Substitutions in a nanobody designed against the UPF0235 protein PHYC_00825

The target was PHYC_00825, a UPF0235 protein from Phycisphaerae, and the sequence used may represent one domain of it.

Target sequence: MRVKIEEEAKSRGSPPACRLSVKVVPGSRKSQIVGVLGDRLKIKVAAPPEDGRANRAMCELLAGALGISSRGVSVIAGLTHPEKTVRVEGLTGPQVRTRLGV

Starting nanobody: QVQLQESGGGLVQPGGSLRLSCAASGDTSNILSVGWYRQAPGHQRELVAVKHIFIPTIYTESVKGRFTISRDNARKMVYLQMNSLKPEDTAVYYCNALRVSYYGGLPGGEEYWGQGTQVTVSS

Predicted complex (target, then binder):
Amino acid sequence: MRVKIEEEAKSRGSPPACRLSVKVVPGSRKSQIVGVLGDRLKIKVAAPPEDGRANRAMCELLAGALGISSRGVSVIAGLTHPEKTVRVEGLTGPQVRTRLGV
Amino acid sequence: QVQLQESGGGLVQPGGSLRLSCAASGDTSNILSVGWYRQAPGHQRELVAVKHIFIPTIYTESVKGRFTISRDNARKMVYLQMNSLKPEDTAVYYCNALRVSYYGGLPGGEEYWGQGTQVTVSS
Repeated sequence: MRVKIEEEAKSRGSPPACRLSVKVVPGSRKSQIVGVLGDRLKIKVAAPPEDGRANRAMCELLAGALGISSRGVSVIAGLTHPEKTVRVEGLTGPQVRTRLGV
Repeated sequence: QVQLQESGGGLVQPGGSLRLSCAASGDTSNILSVGWYRQAPGHQRELVAVKHIFIPTIYTESVKGRFTISRDNARKMVYLQMNSLKPEDTAVYYCNALRVSYYGGLPGGEEYWGQGTQVTVSS
């Protein structure tokens, strides 16, 4: 099963964007991208779950791994749930797969 | 700017081994990942192995236990040890690197590819 990555329908004048399915484990000893879990990318973060801190830590880790600004990485579904949808701006689905090895 | 040059490809019998090398030159600071991809005629380029700072080393399923990626940062080399080769491993193998540069404090990923080296596994 490949990690689910869905490209957004391109609006006129918009940069590419895609949606990445993830599972987040907060409160870990250190932040790391763990690997594939079903159709989701499993991510551990050191930050606690409160006040959106785990979501910000996850987005920062993903942005770092993708080589883009964290401004281009946001949670768009599952804000308070471990299974989330993350929007990645500025990269195509194939680019995200290459950069993350998924 | 990074330049990547592969070597070590060739013709080998099934069950044989090869070691691919990838020499990196230029500005090799801030490399996030190095990897090997392959492309057979009529197929899309596919991941073989990726060594990434933030991700455990990744291998495509068909090569697990047979191939090993390694990196020598001092010599600016990336290697792919390929054991127990099969005809299905026949392809052009490409070295890849992802580097981050910063412009105005903002990171920008830069993808670099080698020209490829042919691996042919046949009796």

The site comprised a target strand (Gln32 to Val34), a helix and the loop after it (Leu61 to Arg71), and a C-terminal stretch (Gln95 to Gly101). The nanobody's CDR2 lay against the strand and helix, its CDR3 against the loop and Arg99, and its framework against Thr98 and Gly101. Residues were numbered sequentially along each chain, not by an antibody scheme. All structures and changes in binding were computed, and none was measured. Each variant was made from the current lead, initially the starting design, and compared with it.

The Pro107→Arg variant was predicted to bind far more weakly than the current lead. In CDR3, Pro107 had packed against the target's Ile68 and Ser69. The long, charged arginine left no reliable model of the complex, so its contacts were unknown.

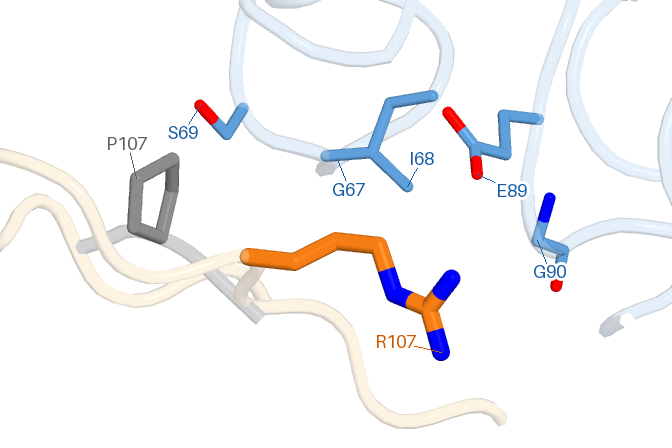
Pro107→Arg overlaid on the earlier pose near target Ile68 and Ser69, with the old side chain gray, the new one orange and target residues blue. Dashes in these pictures mark polar contacts in a single prediction; the discussion ignores those that don't recur across predictions.

Through Pro107→Ala, the binder's predicted affinity fell steeply. The fit against target Ile68 and Ser69 gave way to an uncertain pose. Since alanine is small, crowding seemed a less likely cause than loss of the proline ring, which restricts the backbone.

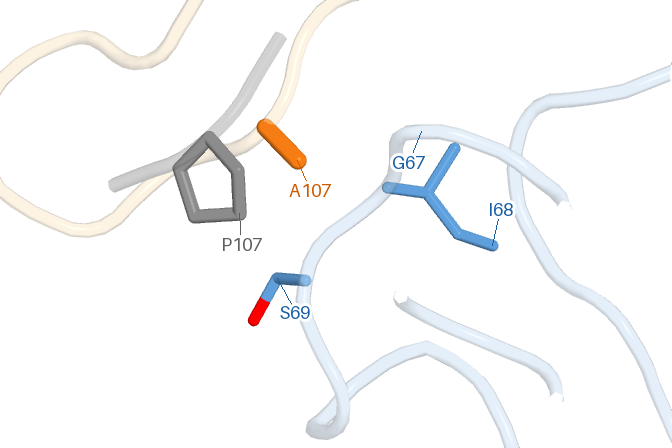
Pro107→Ala beside target Gly67, Ile68 and Ser69.

With Leu106→Tyr, the binder appeared in the model to bind much less tightly. This CDR3 leucine had only grazed the target's Ser69, yet the variant could not be placed with confidence. So faint a contact did not explain the loss.

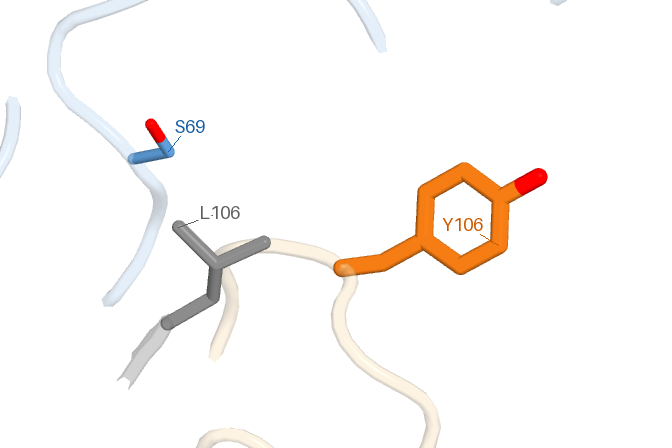
Leu106→Tyr overlaid on the earlier pose near target Ser69.

Pro107→Asp amounted to a large predicted setback. A short, charged side chain replaced the ring that had rested on target Ile68 and Ser69, and no dependable pose emerged.

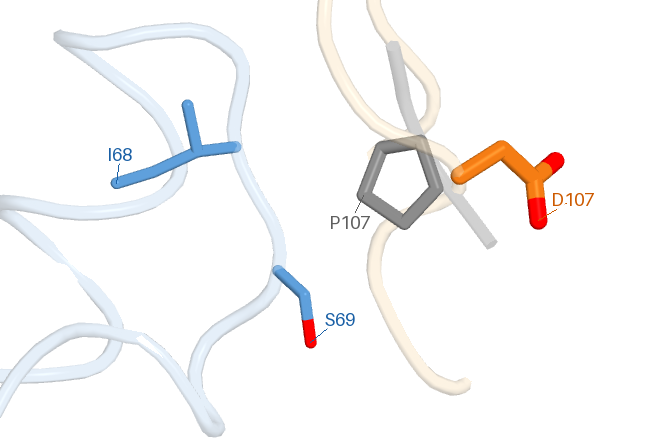
Pro107→Asp beside target Ile68 and Ser69.

For Phe54→Tyr, predicted binding improved, and the variant became the current lead. Both rings packed from CDR2 onto Gly64 and Ala65 of the target helix, whose minimal side chains leave room for a flat aromatic group. The added hydroxyl formed no identified hydrogen bond, so the contacts did not account for the gain.

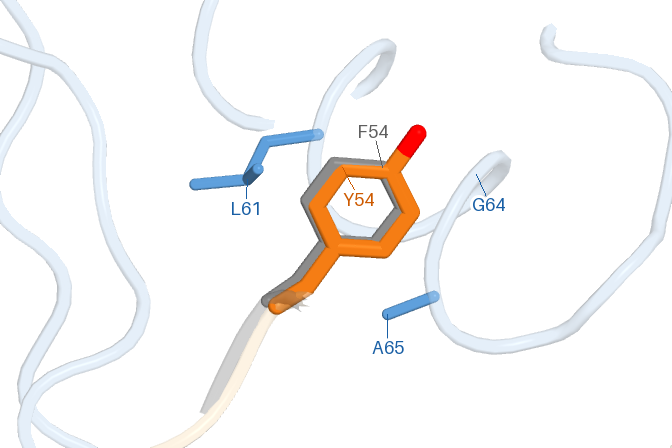
Phe54→Tyr beside target Leu61, Gly64 and Ala65.

Against this lead, the Gly109→Thr variant was predicted to bind far more weakly. The backbone of Gly109, in CDR3, had hydrogen-bonded to the target's Gly67 backbone and to Arg99. Threonine yielded no trustworthy pose, perhaps because such a close approach left little room for a side chain.

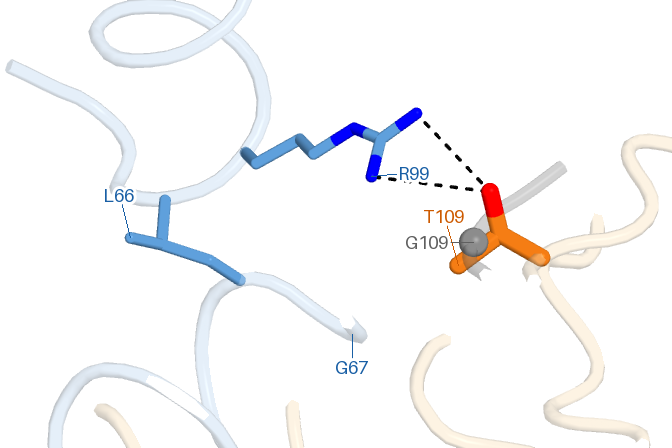
Gly109→Thr beside target Leu66, Gly67 and Arg99.

The substitution Tyr54→Trp sharply lowered the computed affinity. Tyrosine had lain on target Gly64 and Ala65, whereas tryptophan left the binding mode unresolved. Its fused rings may have been too broad for a space that accepted a single ring.

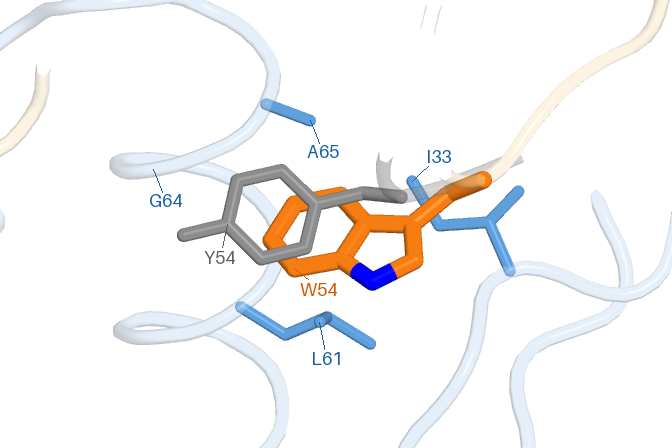
Tyr54→Trp beside target Ile33, Leu61, Gly64 and Ala65.

With Leu106→Phe, the modelled binder appeared to hold the target much less tightly. As with tyrosine, a marginal contact with target Ser69 gave way to an unreliable pose, suggesting that the difficulty lay in the ring and not the hydroxyl.

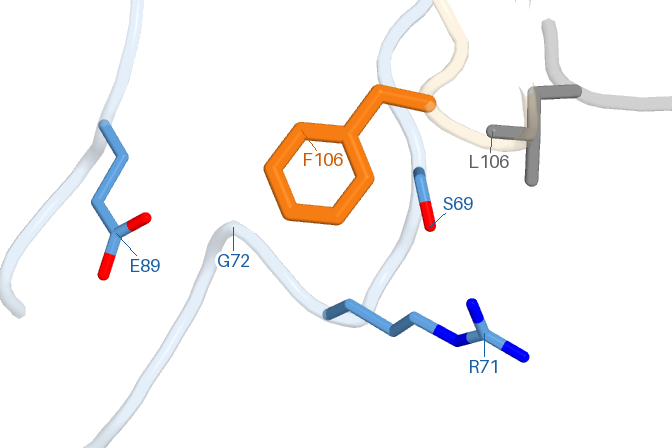
Leu106→Phe overlaid on the earlier pose near target Ser69 and Arg71.

Pro56→Gln was a predicted improvement and was carried forward. Glutamine kept the proline's packing on target Val34 and added a backbone-to-backbone hydrogen bond with Ile33. The binder's Tyr54 also gained a backbone bond with Ile33, while its His52 lost one to the Arg99 backbone. Proline lacks an amide hydrogen, so replacing it plausibly let CDR2 pair with the target strand.

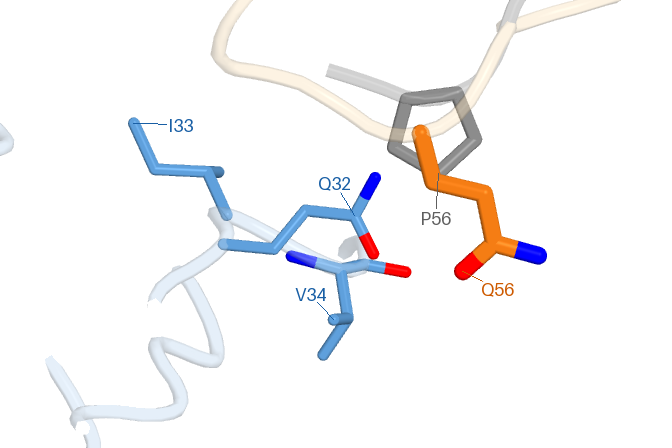
Pro56→Gln beside target Gln32, Ile33 and Val34.

For Leu106→Arg, predicted binding held about level, and the lead was retained. Leucine and arginine alike only brushed the target's Ser69 and Arg71. A flexible chain may have been able to turn toward solvent where rigid rings could not, although the rings had been tested in earlier leads.

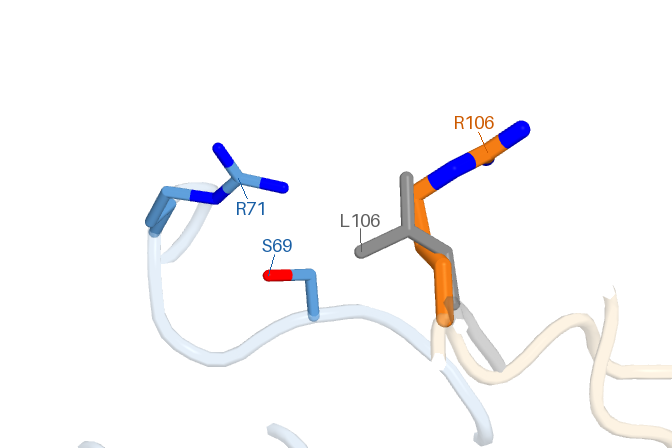
Leu106→Arg beside target Ser69 and Arg71.

The Pro107→Arg variant, remade in the current lead, was again predicted to bind far more weakly. This time a pose was obtained, in which arginine merely skimmed target Gly64, Gly67, Ile68 and Ser69 in place of proline's packing. New contacts of the binder's Ile55 with Ala65 and of its Gln56 with Gln32 evidently did not compensate.

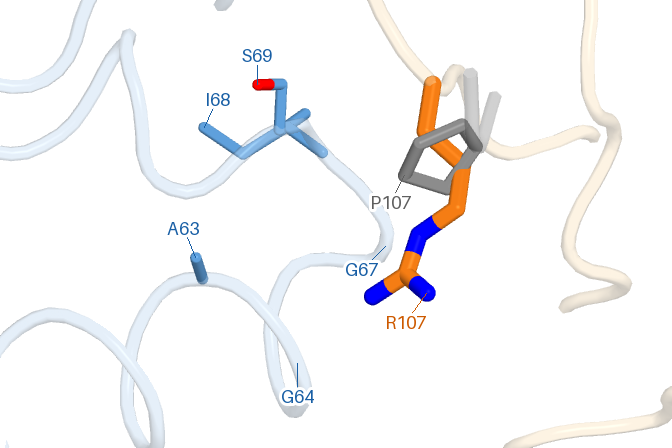
Pro107→Arg beside target Gly64, Gly67, Ile68 and Ser69.

Through Leu32→Ile, in CDR1, predicted affinity rose greatly, and this variant became the current lead. Leucine had lightly touched target Gly64, Ala65 and Gly67, and isoleucine just as lightly touched only Gly64 and Ala65. Elsewhere, the binder's Gln56 gained packing on the target's Gln32. These small changes did not explain so large a gain, though the β-branched side chain may have helped to position the neighbouring loops.

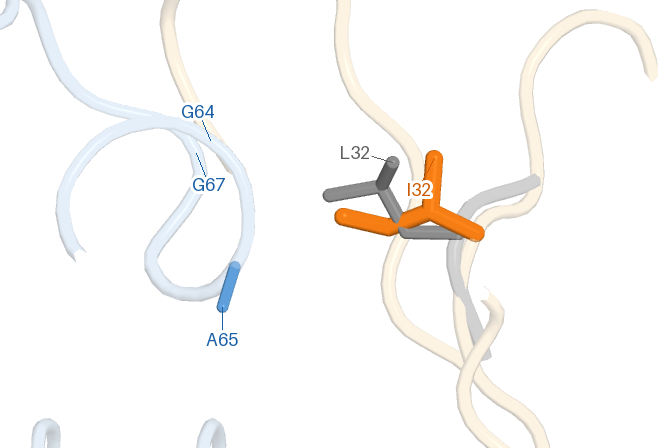
Leu32→Ile beside target Gly64, Ala65 and Gly67.

With Gly109→Asp, the binder was expected to bind much less tightly. Glycine's backbone bonds to target Gly67 and Arg99 were replaced by an indeterminate pose. Aspartate might in principle have paired with Arg99, but the result again suggested a lack of room.

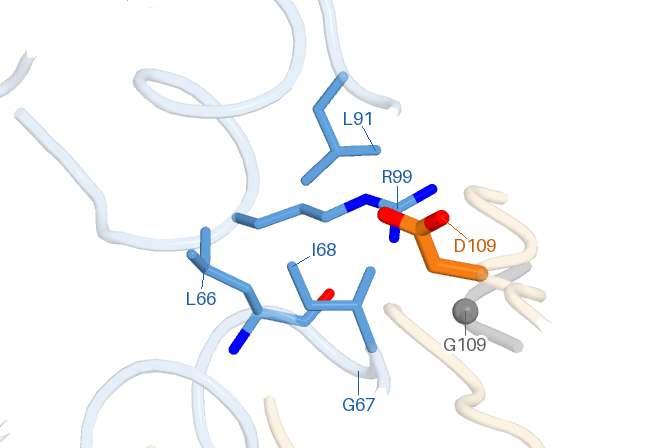
Gly109→Asp overlaid on the earlier pose near target Leu66, Gly67 and Arg99.

Gly109→Trp was a large predicted setback. Tryptophan packed on target Leu66, Gly67 and Arg99, but glycine's hydrogen bonds disappeared and the nanobody shifted. Its Tyr37 and His52 lost their bonds to the backbones of Thr98 and Ala65, respectively, and its Leu47 left Gly101. The bulky ring seemed to gain local contact by displacing the wider interface.

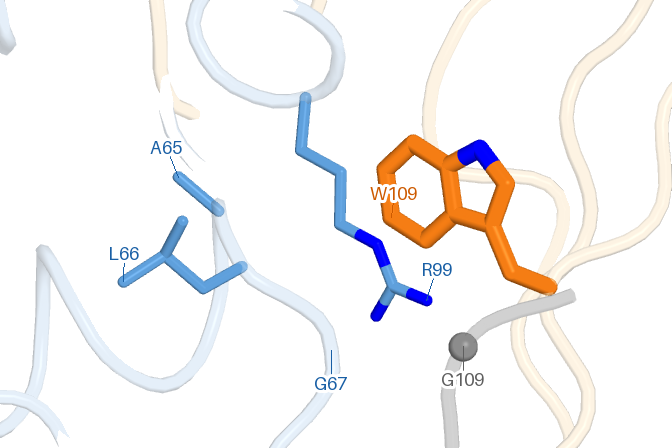
Gly109→Trp beside target Ala65, Leu66, Gly67 and Arg99.

For Pro107→Tyr, computed binding worsened greatly. Unlike proline on target Ile68 and Ser69, tyrosine found no stable contact. The binder's Val100 gained packing on Gly67, but its Tyr37 lost the bond to Thr98 and its Glu111 no longer packed on Arg99, so the disturbance reached beyond the substituted residue.

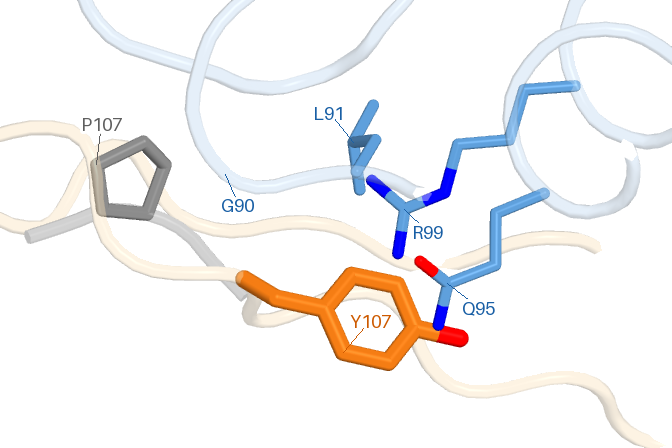
Pro107→Tyr near target Gln95 and Arg99, with the old binder overlaid on the new pose.

The Glu111→Asp variant and the current lead were predicted to bind about equally, and the lead was kept. The shorter acid preserved the CDR3 salt bridge to target Arg99 but lost glutamate's packing against it, while the binder's Trp113 gained contact with Thr98. This suggested that side-chain length mattered little as long as the charges could pair.

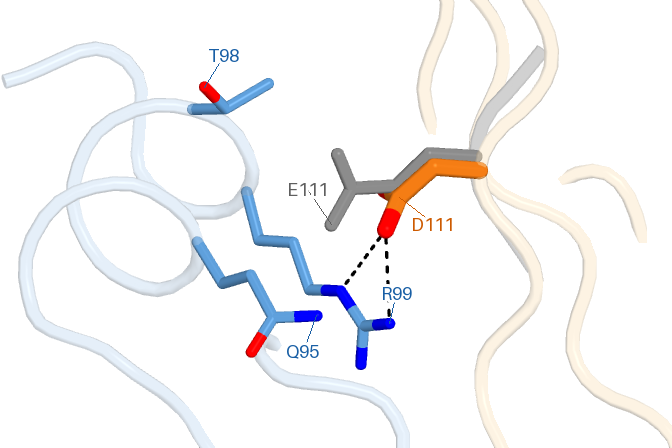
Glu111→Asp beside target Gln95, Thr98 and Arg99.

The substitution Pro107→Leu caused a steep fall in predicted affinity. Leucine packed on target Gly67 and Ile68, where proline had packed on Ile68 and Ser69. Nonpolar contact alone was therefore apparently insufficient, and the combined results at this position pointed to proline's particular shape and rigidity.

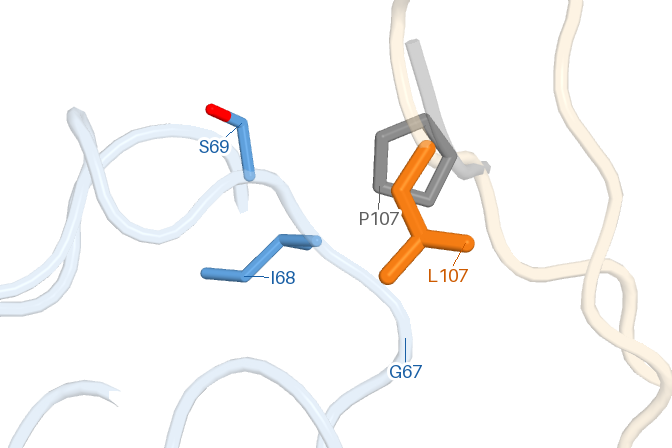
Pro107→Leu beside target Gly67, Ile68 and Ser69.

With Tyr54→Lys, the binder appeared in the model to bind far less tightly. Tyrosine had by then packed on target Leu61 as well as Gly64 and Ala65, with its backbone bonded to Ile33. Lysine gave no credible pose, probably because a flexible, charged chain was a poor cover for this nonpolar patch.

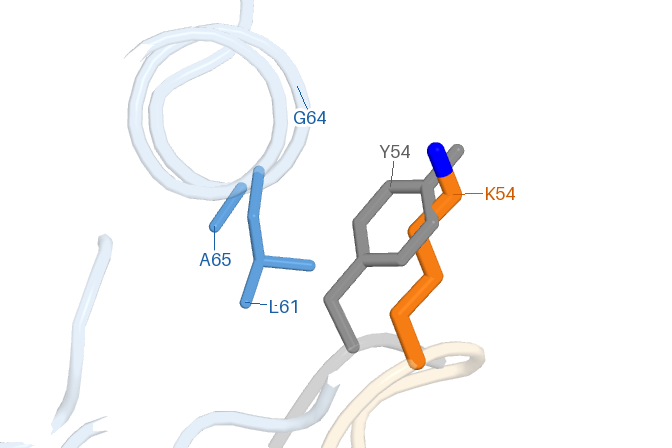
Tyr54→Lys overlaid on the earlier pose near target Leu61, Gly64 and Ala65.

The best design overall carried Leu32→Ile/Phe54→Tyr/Pro56→Gln. It was predicted to bind far better than the starting nanobody, with a confidently modelled interface.

Final sequence: QVQLQESGGGLVQPGGSLRLSCAASGDTSNIISVGWYRQAPGHQRELVAVKHIYIQTIYTESVKGRFTISRDNARKMVYLQMNSLKPEDTAVYYCNALRVSYYGGLPGGEEYWGQGTQVTVSS

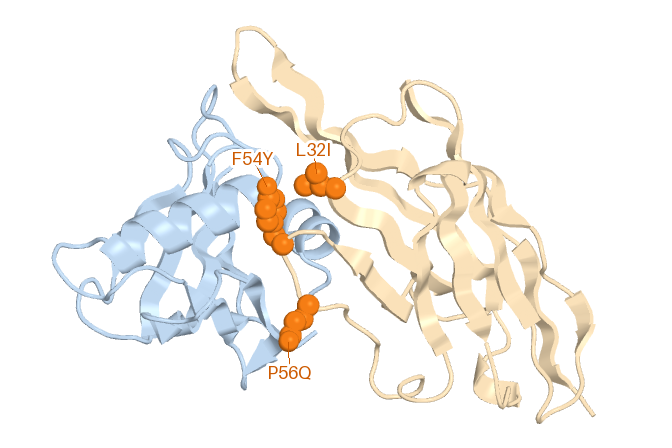
The final complex, with the target pale blue, the binder pale orange and side chains that differ from the start shown as orange spheres.

Taken together, the predictions favored a binder that fitted closely against the target's backbone and small residues. In CDR2, they favored a single aromatic ring at position 54, preferably tyrosine, over target Leu61, Gly64 and Ala65, and glutamine at 56, with backbone bonds to Ile33. In CDR3, they favored proline at 107 against Ile68 and Ser69 and glycine at 109 beside Gly67 and Arg99, while either acid at 111 could pair with Arg99. Isoleucine was strongly preferred to leucine at binder position 32, despite little direct contact.

The binder's Tyr37, Leu47, His52, Ile55, Ile58 and Leu98 completed the interface, mainly against target Ile33, Ala65 and Thr98 to Gly101, but were never varied. The predictions argued against replacing Pro107 or Gly109, against tryptophan or lysine at 54, and against aromatic rings at 106, where leucine and arginine were both accepted.